# Shaping a minibinder against Treponema thymidylate kinase

The target is thymidylate kinase from Treponema, an enzyme that phosphorylates dTMP on the way to DNA synthesis.

Target sequence: MVLENFIVFEGIDGAGTTTQLEILKSRTPEFLFTAEPTSSETGKFLRKMLKGEIQVTNETAAYIFAADRNEHINGNCIIEENKLITGIKSACEKGKIVVSDRYLFSSLAYQSIDCSPEIPRTLNKFFPLPRLLFFFDIEPEISLKRISSRGQKEIYEKIDFLKRTKEEYEKVLAEYNGTEISKGMKIVRIDATADKEKISRKIEEEINSIYKIF

Starting binder: MSFREEFYELIRENIAALEAEGSPTALRLANLLREALAEAKRVDKDEPRFGILKEDEENGIFVVVVYNADEGEISVHLYDEDEGLVGKTRRKR

Here is the predicted structure of the unmutated complex.
């Protein structure tokens, strides 16, 4: 199922999805902006895990990301004016355009590195798809600058992880491109090495082609 | 020529191309690559995988060079905050 008013930004770490989400937010404050992990209790757990404060198995992390995503869609975990007000599905049904920084494609890409690829795919197969998926395409070596790094071996290790994650994203995009399960979803590839204004104009152009807002 | 020497030569080729271009940004990128080359030569010759990043924060530019003997891959990347990716060379055996 595709949610007609749902837009997703995806990319490897350092691709600039958050920067572009904030630019779009400044220009279209009437849209609802959100991110994963969410501000809900499952999202708070995930943020602690990502900081290294909590240790769990790779499979447990995959389950918790999927649980957090369910709260994002069906719960009341999106924040507006400092309070939890709605989920993605309810907001879209009420005519809001919802833009999420990351979604199930992050799980399919990142978790396939350390889990059997079937695990994230099975966990996420029942969630709705966005009408628009923006994939921020960047060279892993360039995205590294946006992530703190030291030492020659640490730099290589981070580049290698980013490369493997990008390869998994490419598999995910191929699975969802022009297939029956993804009917109604448009994938837009963004050159994330371009300057910020060029990227923001491309995003606005693609949104306007569907919603006639700009 | 060894694969490590091929890596140094790839960096030198990029320096030469930038100096031939001659713009202020190109010359600054060439200087960053010289720093990266010097550091690369100090890395243990038996190290099969490493990366080096050099940055000029004042001018908003940086370079990344990557060596991977296990995969037979070497690369040079040049970046400018205002223009984005301004150069990439990659060589794979």
């Amino acid at each position: 199922m595709v949610l007609e008013n749902f837009i997703v930004f995806e990319g490897i770490d350092g691709a600039g999805t958050t920067t572009q989400l904030e630019i779009l937010k400044s220009r279209t404050p009437e849209f609802l902006f959100t991110a994963e992990p969410t501000s809900s209790e499952t999202g708070k757990f995930l943020r602690k895990m990502l900081k290294g404060e909590i240790q769990v198995t790779n499979e447990t992390a995959a389950y918790i990301f999927a649980a957090d995503r369910n709260e994002h869609i069906n719960g009341n975990c999106i924040i507006e004016e400092n309070k939890l007000i709605t989920g993605i599905k309810s907001a879209c049904e009420k005519g809001k355009i919802v833009v999420s920084d990351r979604y199930l494609f992050s799980s399919l890409a990142y978790q396939s590195i350390d889990c059997s690829p079937e695990i994230p795919r099975t966990l996420n197969k029942f969630f709705p798809l966005p009408r628009l998926l923006f994939f921020f395409d960047i060279e892993p070596e360039i995205s590294l600058k946006r992530i703190s790094s030291r030492g020659q071996k640490e730099i290589y290790e981070k580049i290698d992880f980013l490369k493997r994650t990008k390869e998994e994203y490419e598999k995910v995009l191929a699975e969802y491109n022009g297939t029956e399960i993804s009917k109604g979803m448009k994938i837009v590839r963004i050159d994330a090495t371009a300057d910020k204004e060029k990227i923001s104009r491309k995003i606005e152009e693609e949104i306007n082609s569907i919603y006639k807002i700009f | 020529m060894s694969f490590r020497e091929e890596f140094y030569e790839l960096i030198r080729e990029n320096i030469a191309a930038l100096e031939a271009e001659g713009s202020p940004t190109a010359l600054r990128l060439a200087n960053l690559l010289r720093e990266a080359l010097a550091e690369a030569k100090r890395v243990d010759k038996d190290e099969p995988r490493f990366g080096i990043l050099k940055e000029d924060e004042e001018n908003g530019i940086f370079v990344v060079v990557v060596y991977n003997a296990d995969e037979g891959e070497i690369s040079v990347h040049l970046y400018d905050e205002d223009e984005g990716l301004v150069g990439k060379t990659r060589r794979k055996r």

The 93-residue binder lays a four-stranded sheet against the target. On its first strand, G51 makes a backbone-to-backbone hydrogen bond with target Q152, while R49 and the neighbouring strand meet target Y156. Binder F62, H77, Y79 and L85 gather around target I142, and salt bridges reach target E139, K145, K153 and K163.

All structures are computed, and each change's effect is inferred from the predicted interface rather than measured. Every round starts from the working design, the best one so far.

## 1. What happens with R49M, E73Q and E83D?

The trio is predicted to be deleterious and is set aside. Binder R49 had rested against target Y156, E73 had paired with target K163, and loop residue E83 had grazed target T193. Removing the charges at 49 and 73 may matter, but the variant has no reliable placement to inspect.

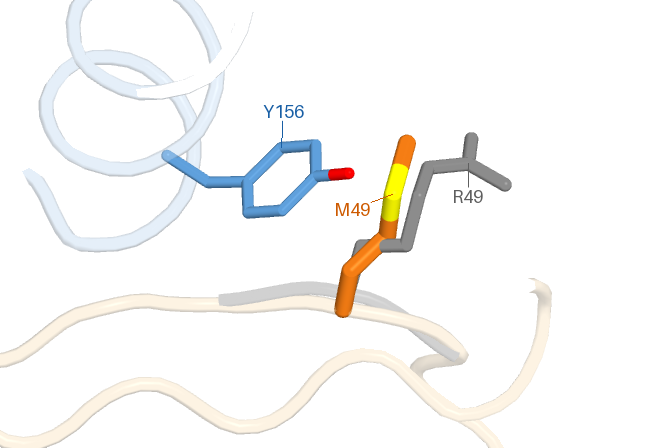
R49M laid onto the earlier pose beside target Y156, with the old side chain gray, the new one orange and the target blue. Only one of the repeated predictions is pictured each time, with dashes for its possible hydrogen bonds; some don't hold up in repeat predictions, and the text doesn't count them.

## 2. How does the sheet respond to L53P, F62Y and V64S?

The predicted effect is deleterious, and no convincing pose emerges. These strand positions had packed against target L144, I142/K145 and E141, respectively. Proline lacks the backbone NH used in sheet pairing, making it a plausible culprit, although both other substitutions add polarity where nonpolar groups sat.

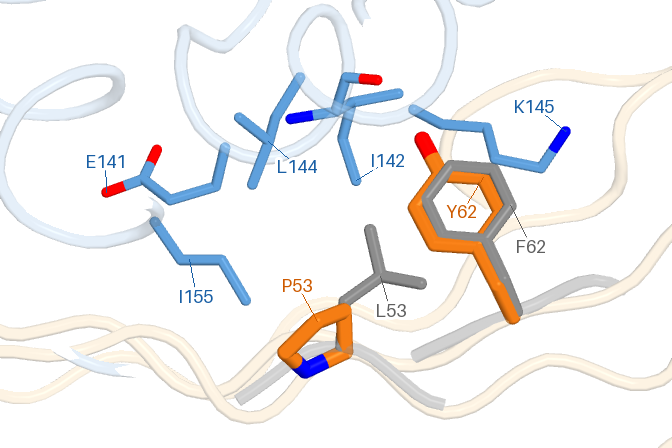
F62Y and L53P laid onto the earlier pose, near target I142, L144 and K145.

## 3. What about L53I, V64T and H77W?

Together they are predicted to be beneficial, and they enter the working design. Binder I53 keeps target L144 and adds K145 and I155. T64 retains valine's branched shape, and its hydroxyl allows a hydrogen bond to the target's E141 backbone. The larger ring of W77 covers target E139 as well as E141 and I142.

Elsewhere, binder Y79 reaches target T193, while K88 loses its salt bridge to target E139. Any of the substitutions could contribute to the gain.

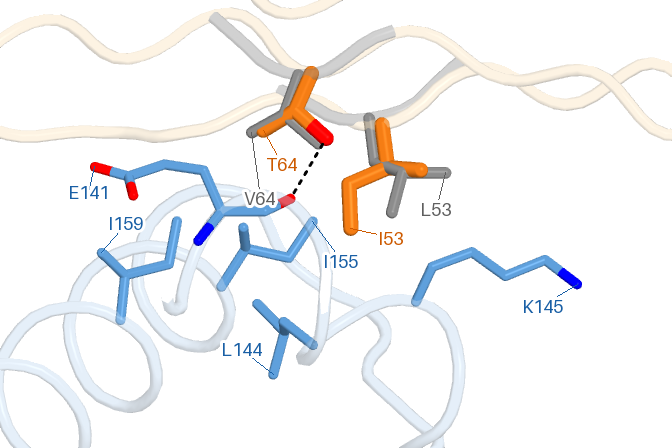
L53I and V64T with target E141, L144, K145 and I155.

## 4. What follows from F62M and I74M?

This pair is predicted to be strongly beneficial, and both are kept. On strand 2, M62 holds target I142 but lets go of K145. Position 74, on strand 3, has no lasting target contact before or after.

Binder I53 moves from target L144 and K145 to I147 and S148, and E55 trades its K145 salt bridge for a hydrogen bond to the target's R146 backbone. Flexible methionine may let this loop settle differently, though neither substitution is tested alone.

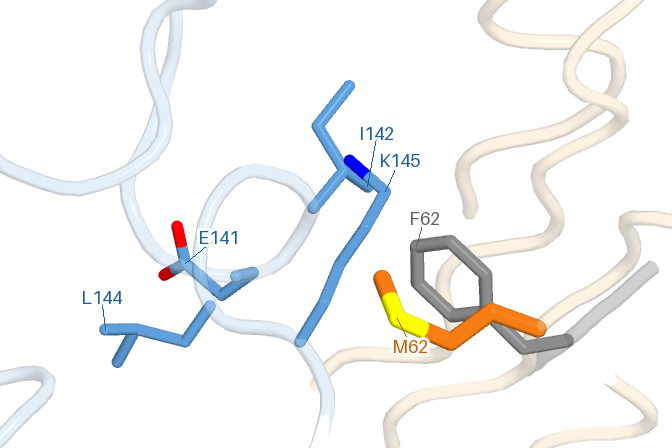
F62M beside target E141, I142, L144 and K145.

## 5. Where do I52T and E55Q lead?

They are predicted to be strongly deleterious, so the working design stands. On strand 1, I52 had packed against target Q152, which the smaller, more polar threonine only brushes. Q55 likewise keeps little of glutamate's hold on target K145 and R146, perhaps because it lacks the complementary charge. Binder E57 also loses a salt bridge to R146, and I53 loses target S148.

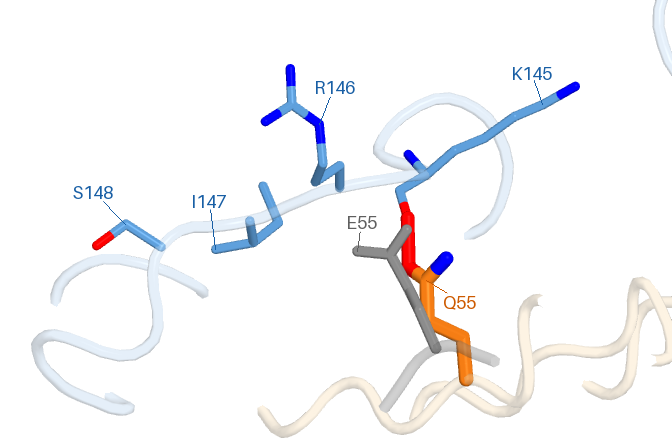
E55Q beside target K145, R146, I147 and S148.

## 6. Do I53V and D82E change anything?

The prediction is neutral, and neither is adopted. Binder V53, a carbon shorter, keeps target I147 and S148 but misses I155, while M62 regains target K145. Loop position 82 only skims target D195 with either acid. A smaller branched side chain seems tolerable at 53.

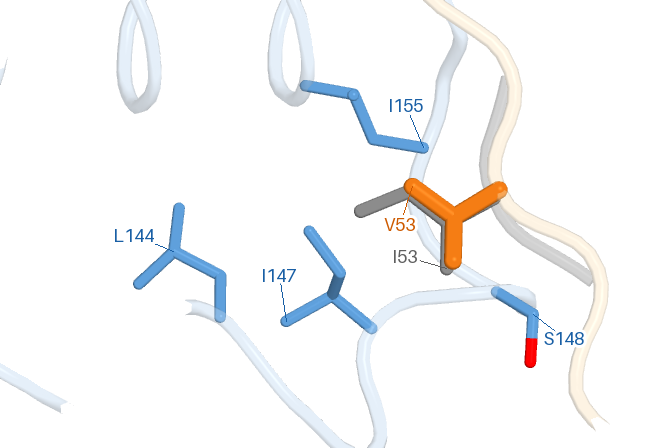
I53V among target L144, I147, S148 and I155.

## 7. What comes of V43A and G51D?

A strongly deleterious effect is predicted, with no dependable pose, and both are dropped. Binder V43 had packed on target Q152 from a loop, and G51 had bonded to its backbone. Aspartate may crowd that close approach, while alanine offers less packing surface.

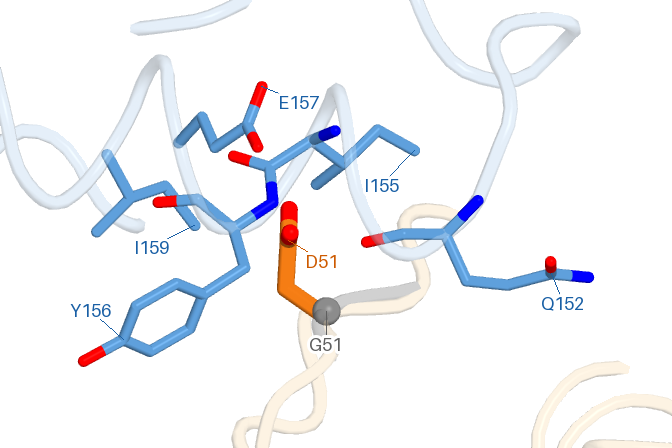
G51D laid onto the earlier pose, near target Q152, I155 and Y156.

## 8. How do E55D and G84L fare?

They are predicted to be strongly deleterious and go no further. The shorter D55 still bonds to the target's R146 backbone but no longer packs on K145. On strand 4, G84 had only grazed target T193, whereas L84 presses against A194. The whole pose shifts, suggesting that a new contact can come at the expense of the overall fit.

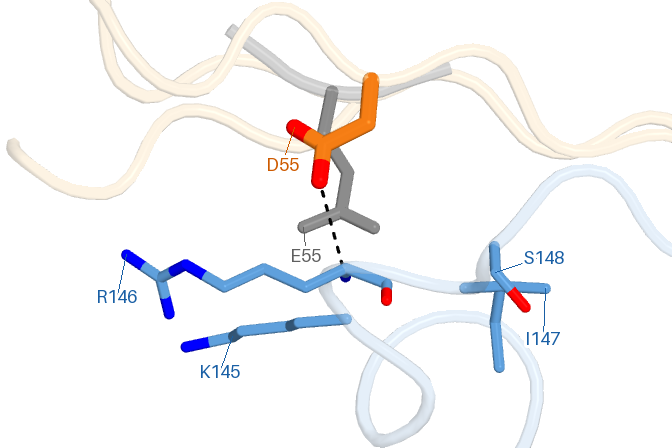
E55D beside target K145, R146, I147 and S148.

## 9. What is the effect of W77K and L85F?

The pair is predicted to be strongly deleterious and is discarded. Binder W77 had covered target E139, E141 and I142, with L85 also against I142. Lysine might seem suited to those glutamates, but it gives up a broad ring, and phenylalanine adds bulk nearby. With the placement uncertain, either could be responsible.

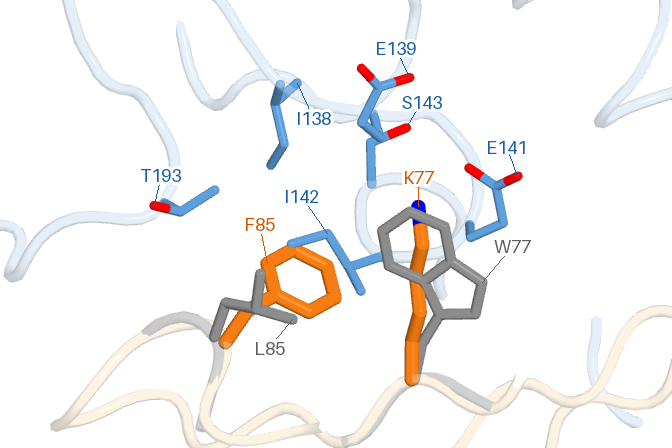
W77K and L85F laid onto the earlier pose, near target E139, E141, I142 and T193.

## 10. And A26S, R49K and W77F?

These come out neutral in the prediction, leaving the working design unchanged. Binder F77 meets the same target residues as tryptophan, and K49 still lies against target Y156. Helix position 26 makes no sustained contact either way. A smaller aromatic ring apparently suffices at 77.

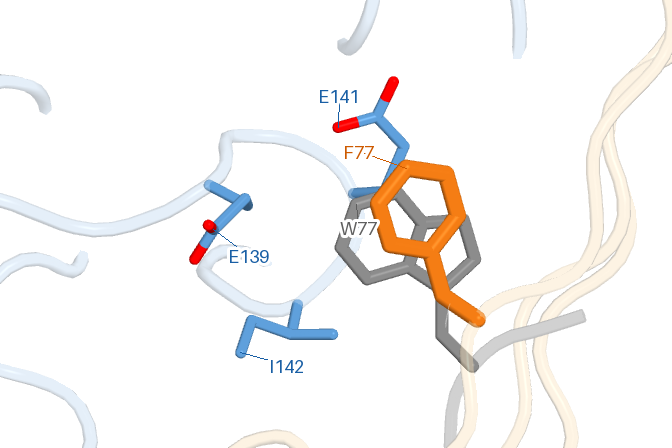
W77F against target E139, E141 and I142.

## 11. What do R49W and G51M do on strand 1?

They are predicted to be strongly deleterious and are not retained. Binder R49 had met target Y156 and G51 the backbone of Q152, but the variant cannot be placed with confidence. As in round 7, a side chain at 51 may obstruct backbone pairing, though bulky W49 could also interfere.

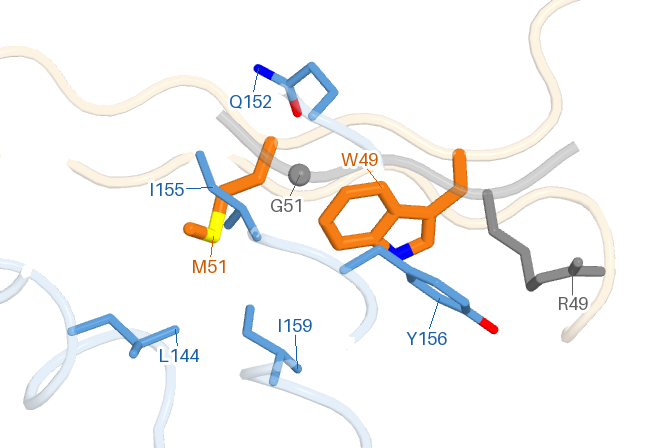
G51M and R49W near target Q152, I155 and Y156.

## 12. What happens when R49K is paired with R90Y?

The predicted result is neutral, and the working design stays. Binder K49 again packs on target Y156, so either long, positive side chain seems acceptable. On strand 4, Y90 removes a positive charge near target K163 but forms no steady contact. Easing that apparent repulsion brings no evident gain.

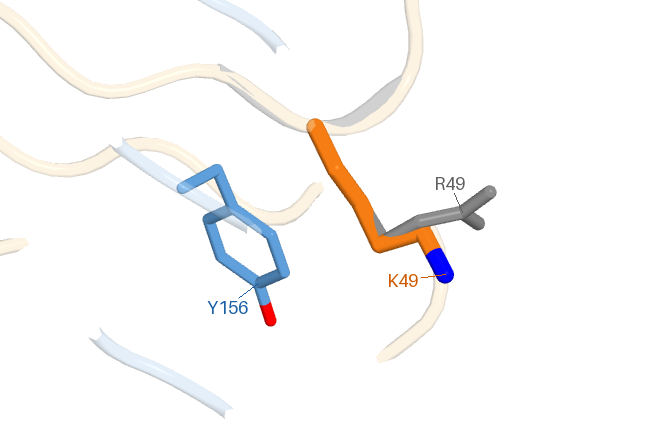
R49K beside target Y156.

## 13. How do E39I and V43E play out?

The prediction is strongly deleterious, so both are left behind. From helix 2, binder E39 had packed against and hydrogen-bonded to target Q152, which isoleucine scarcely reaches. E43 supplies a hydrogen bond in place of valine's packing, and binder D44 now meets Q152 too.

Farther along, binder I53 slips from target I147 and S148 back to L144, and E55 loses the R146 backbone. Relocating a hydrogen bond seems not to preserve the wider fit.

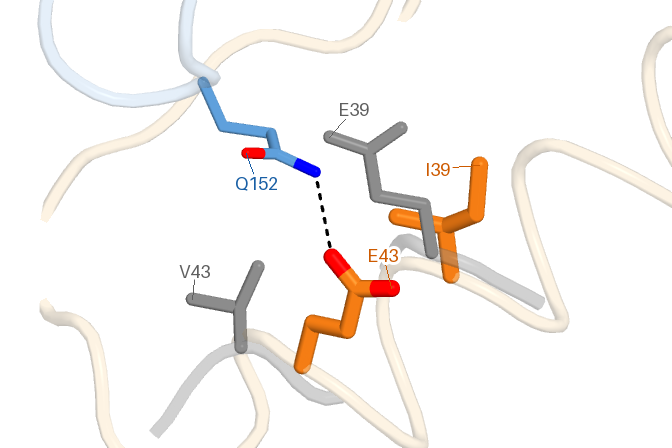
V43E and E39I around target Q152.

## 14. What should we expect of I52S and G84A?

These are predicted to be strongly deleterious, yield no trustworthy pose and are rejected. Serine removes most of the nonpolar surface that binder I52 put against target Q152, while alanine adds a methyl group near target T193. The result echoes rounds 5 and 8, but neither position is ever changed alone.

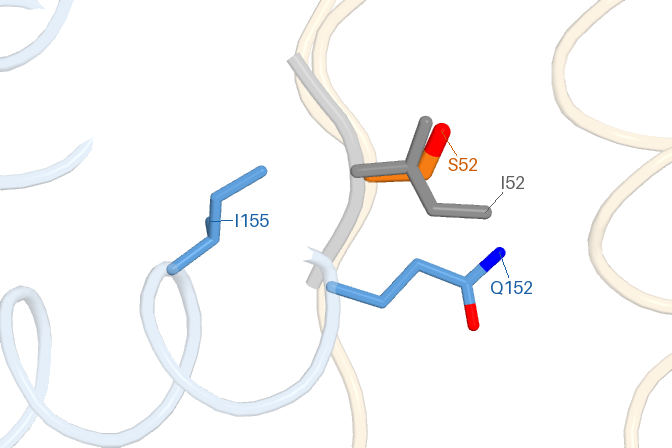
I52S near target Q152 and I155.

## 15. What do we get from E57D and L85H?

The pair is predicted to be beneficial and is carried forward. Both positions actually lose contact: loop residue D57 gives up the salt bridge to target R146, and H85 leaves target I142.

The gains appear elsewhere. Binder Y79 hydrogen-bonds to the target's T193 backbone, E81 forms a salt bridge with target K145, and V86 packs on I142. The substitutions may work indirectly, by letting their neighbours settle.

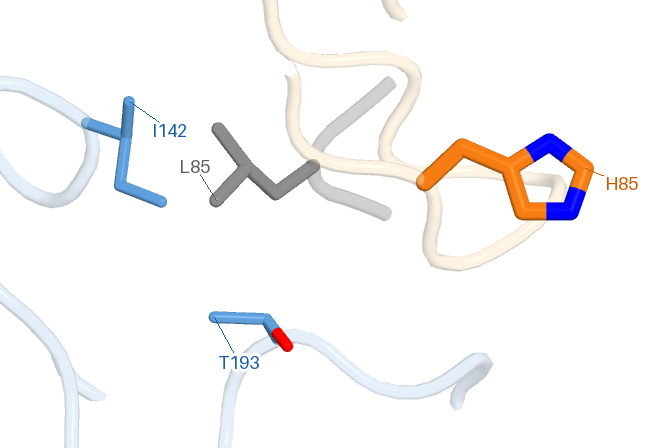
L85H near target I142 and T193.

## What does this target want from a binder?

The best design carries L53I, E57D, F62M, V64T, I74M, H77W and L85H. Its interface is confidently modelled and predicted to be far better than the starting one.

Final binder: MSFREEFYELIRENIAALEAEGSPTALRLANLLREALAEAKRVDKDEPRFGIIKEDDENGIMVTVVYNADEGEMSVWLYDEDEGHVGKTRRKR

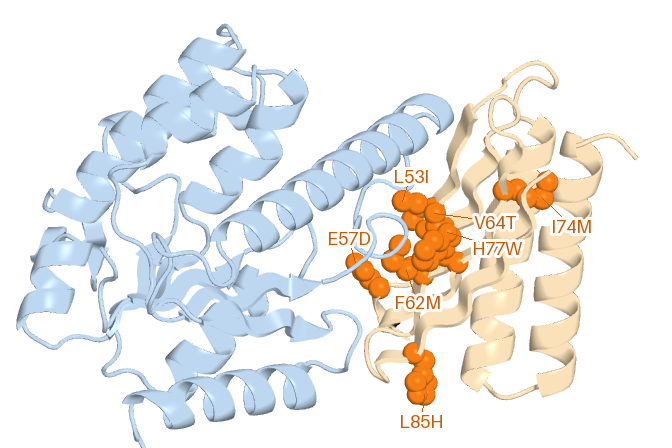
The final complex, with the target pale blue, the binder pale orange and side chains that differ from the start as orange spheres.

Around target Q152, the predictions favor glycine at binder position 51 for backbone pairing, nonpolar packing from V43, F50 and I52, and a hydrogen bond from E39. Target Y156 is met by V66, N68 and either arginine or lysine at 49.

Along the target's E139–S148 loop, they favor a branched hydrophobic residue at 53, glutamate at 55, methionine at 62, threonine at 64 and a large aromatic ring at 77. Binder Y79 and V86 span target I142 and T193, while E81 pairs with target K145.

They argue against side chains at 51 or 84, small polar residues at 52, proline at 53, lysine at 77, and swapping the polar and nonpolar roles of 39 and 43. Because every round combines substitutions, these preferences remain inferences about individual positions.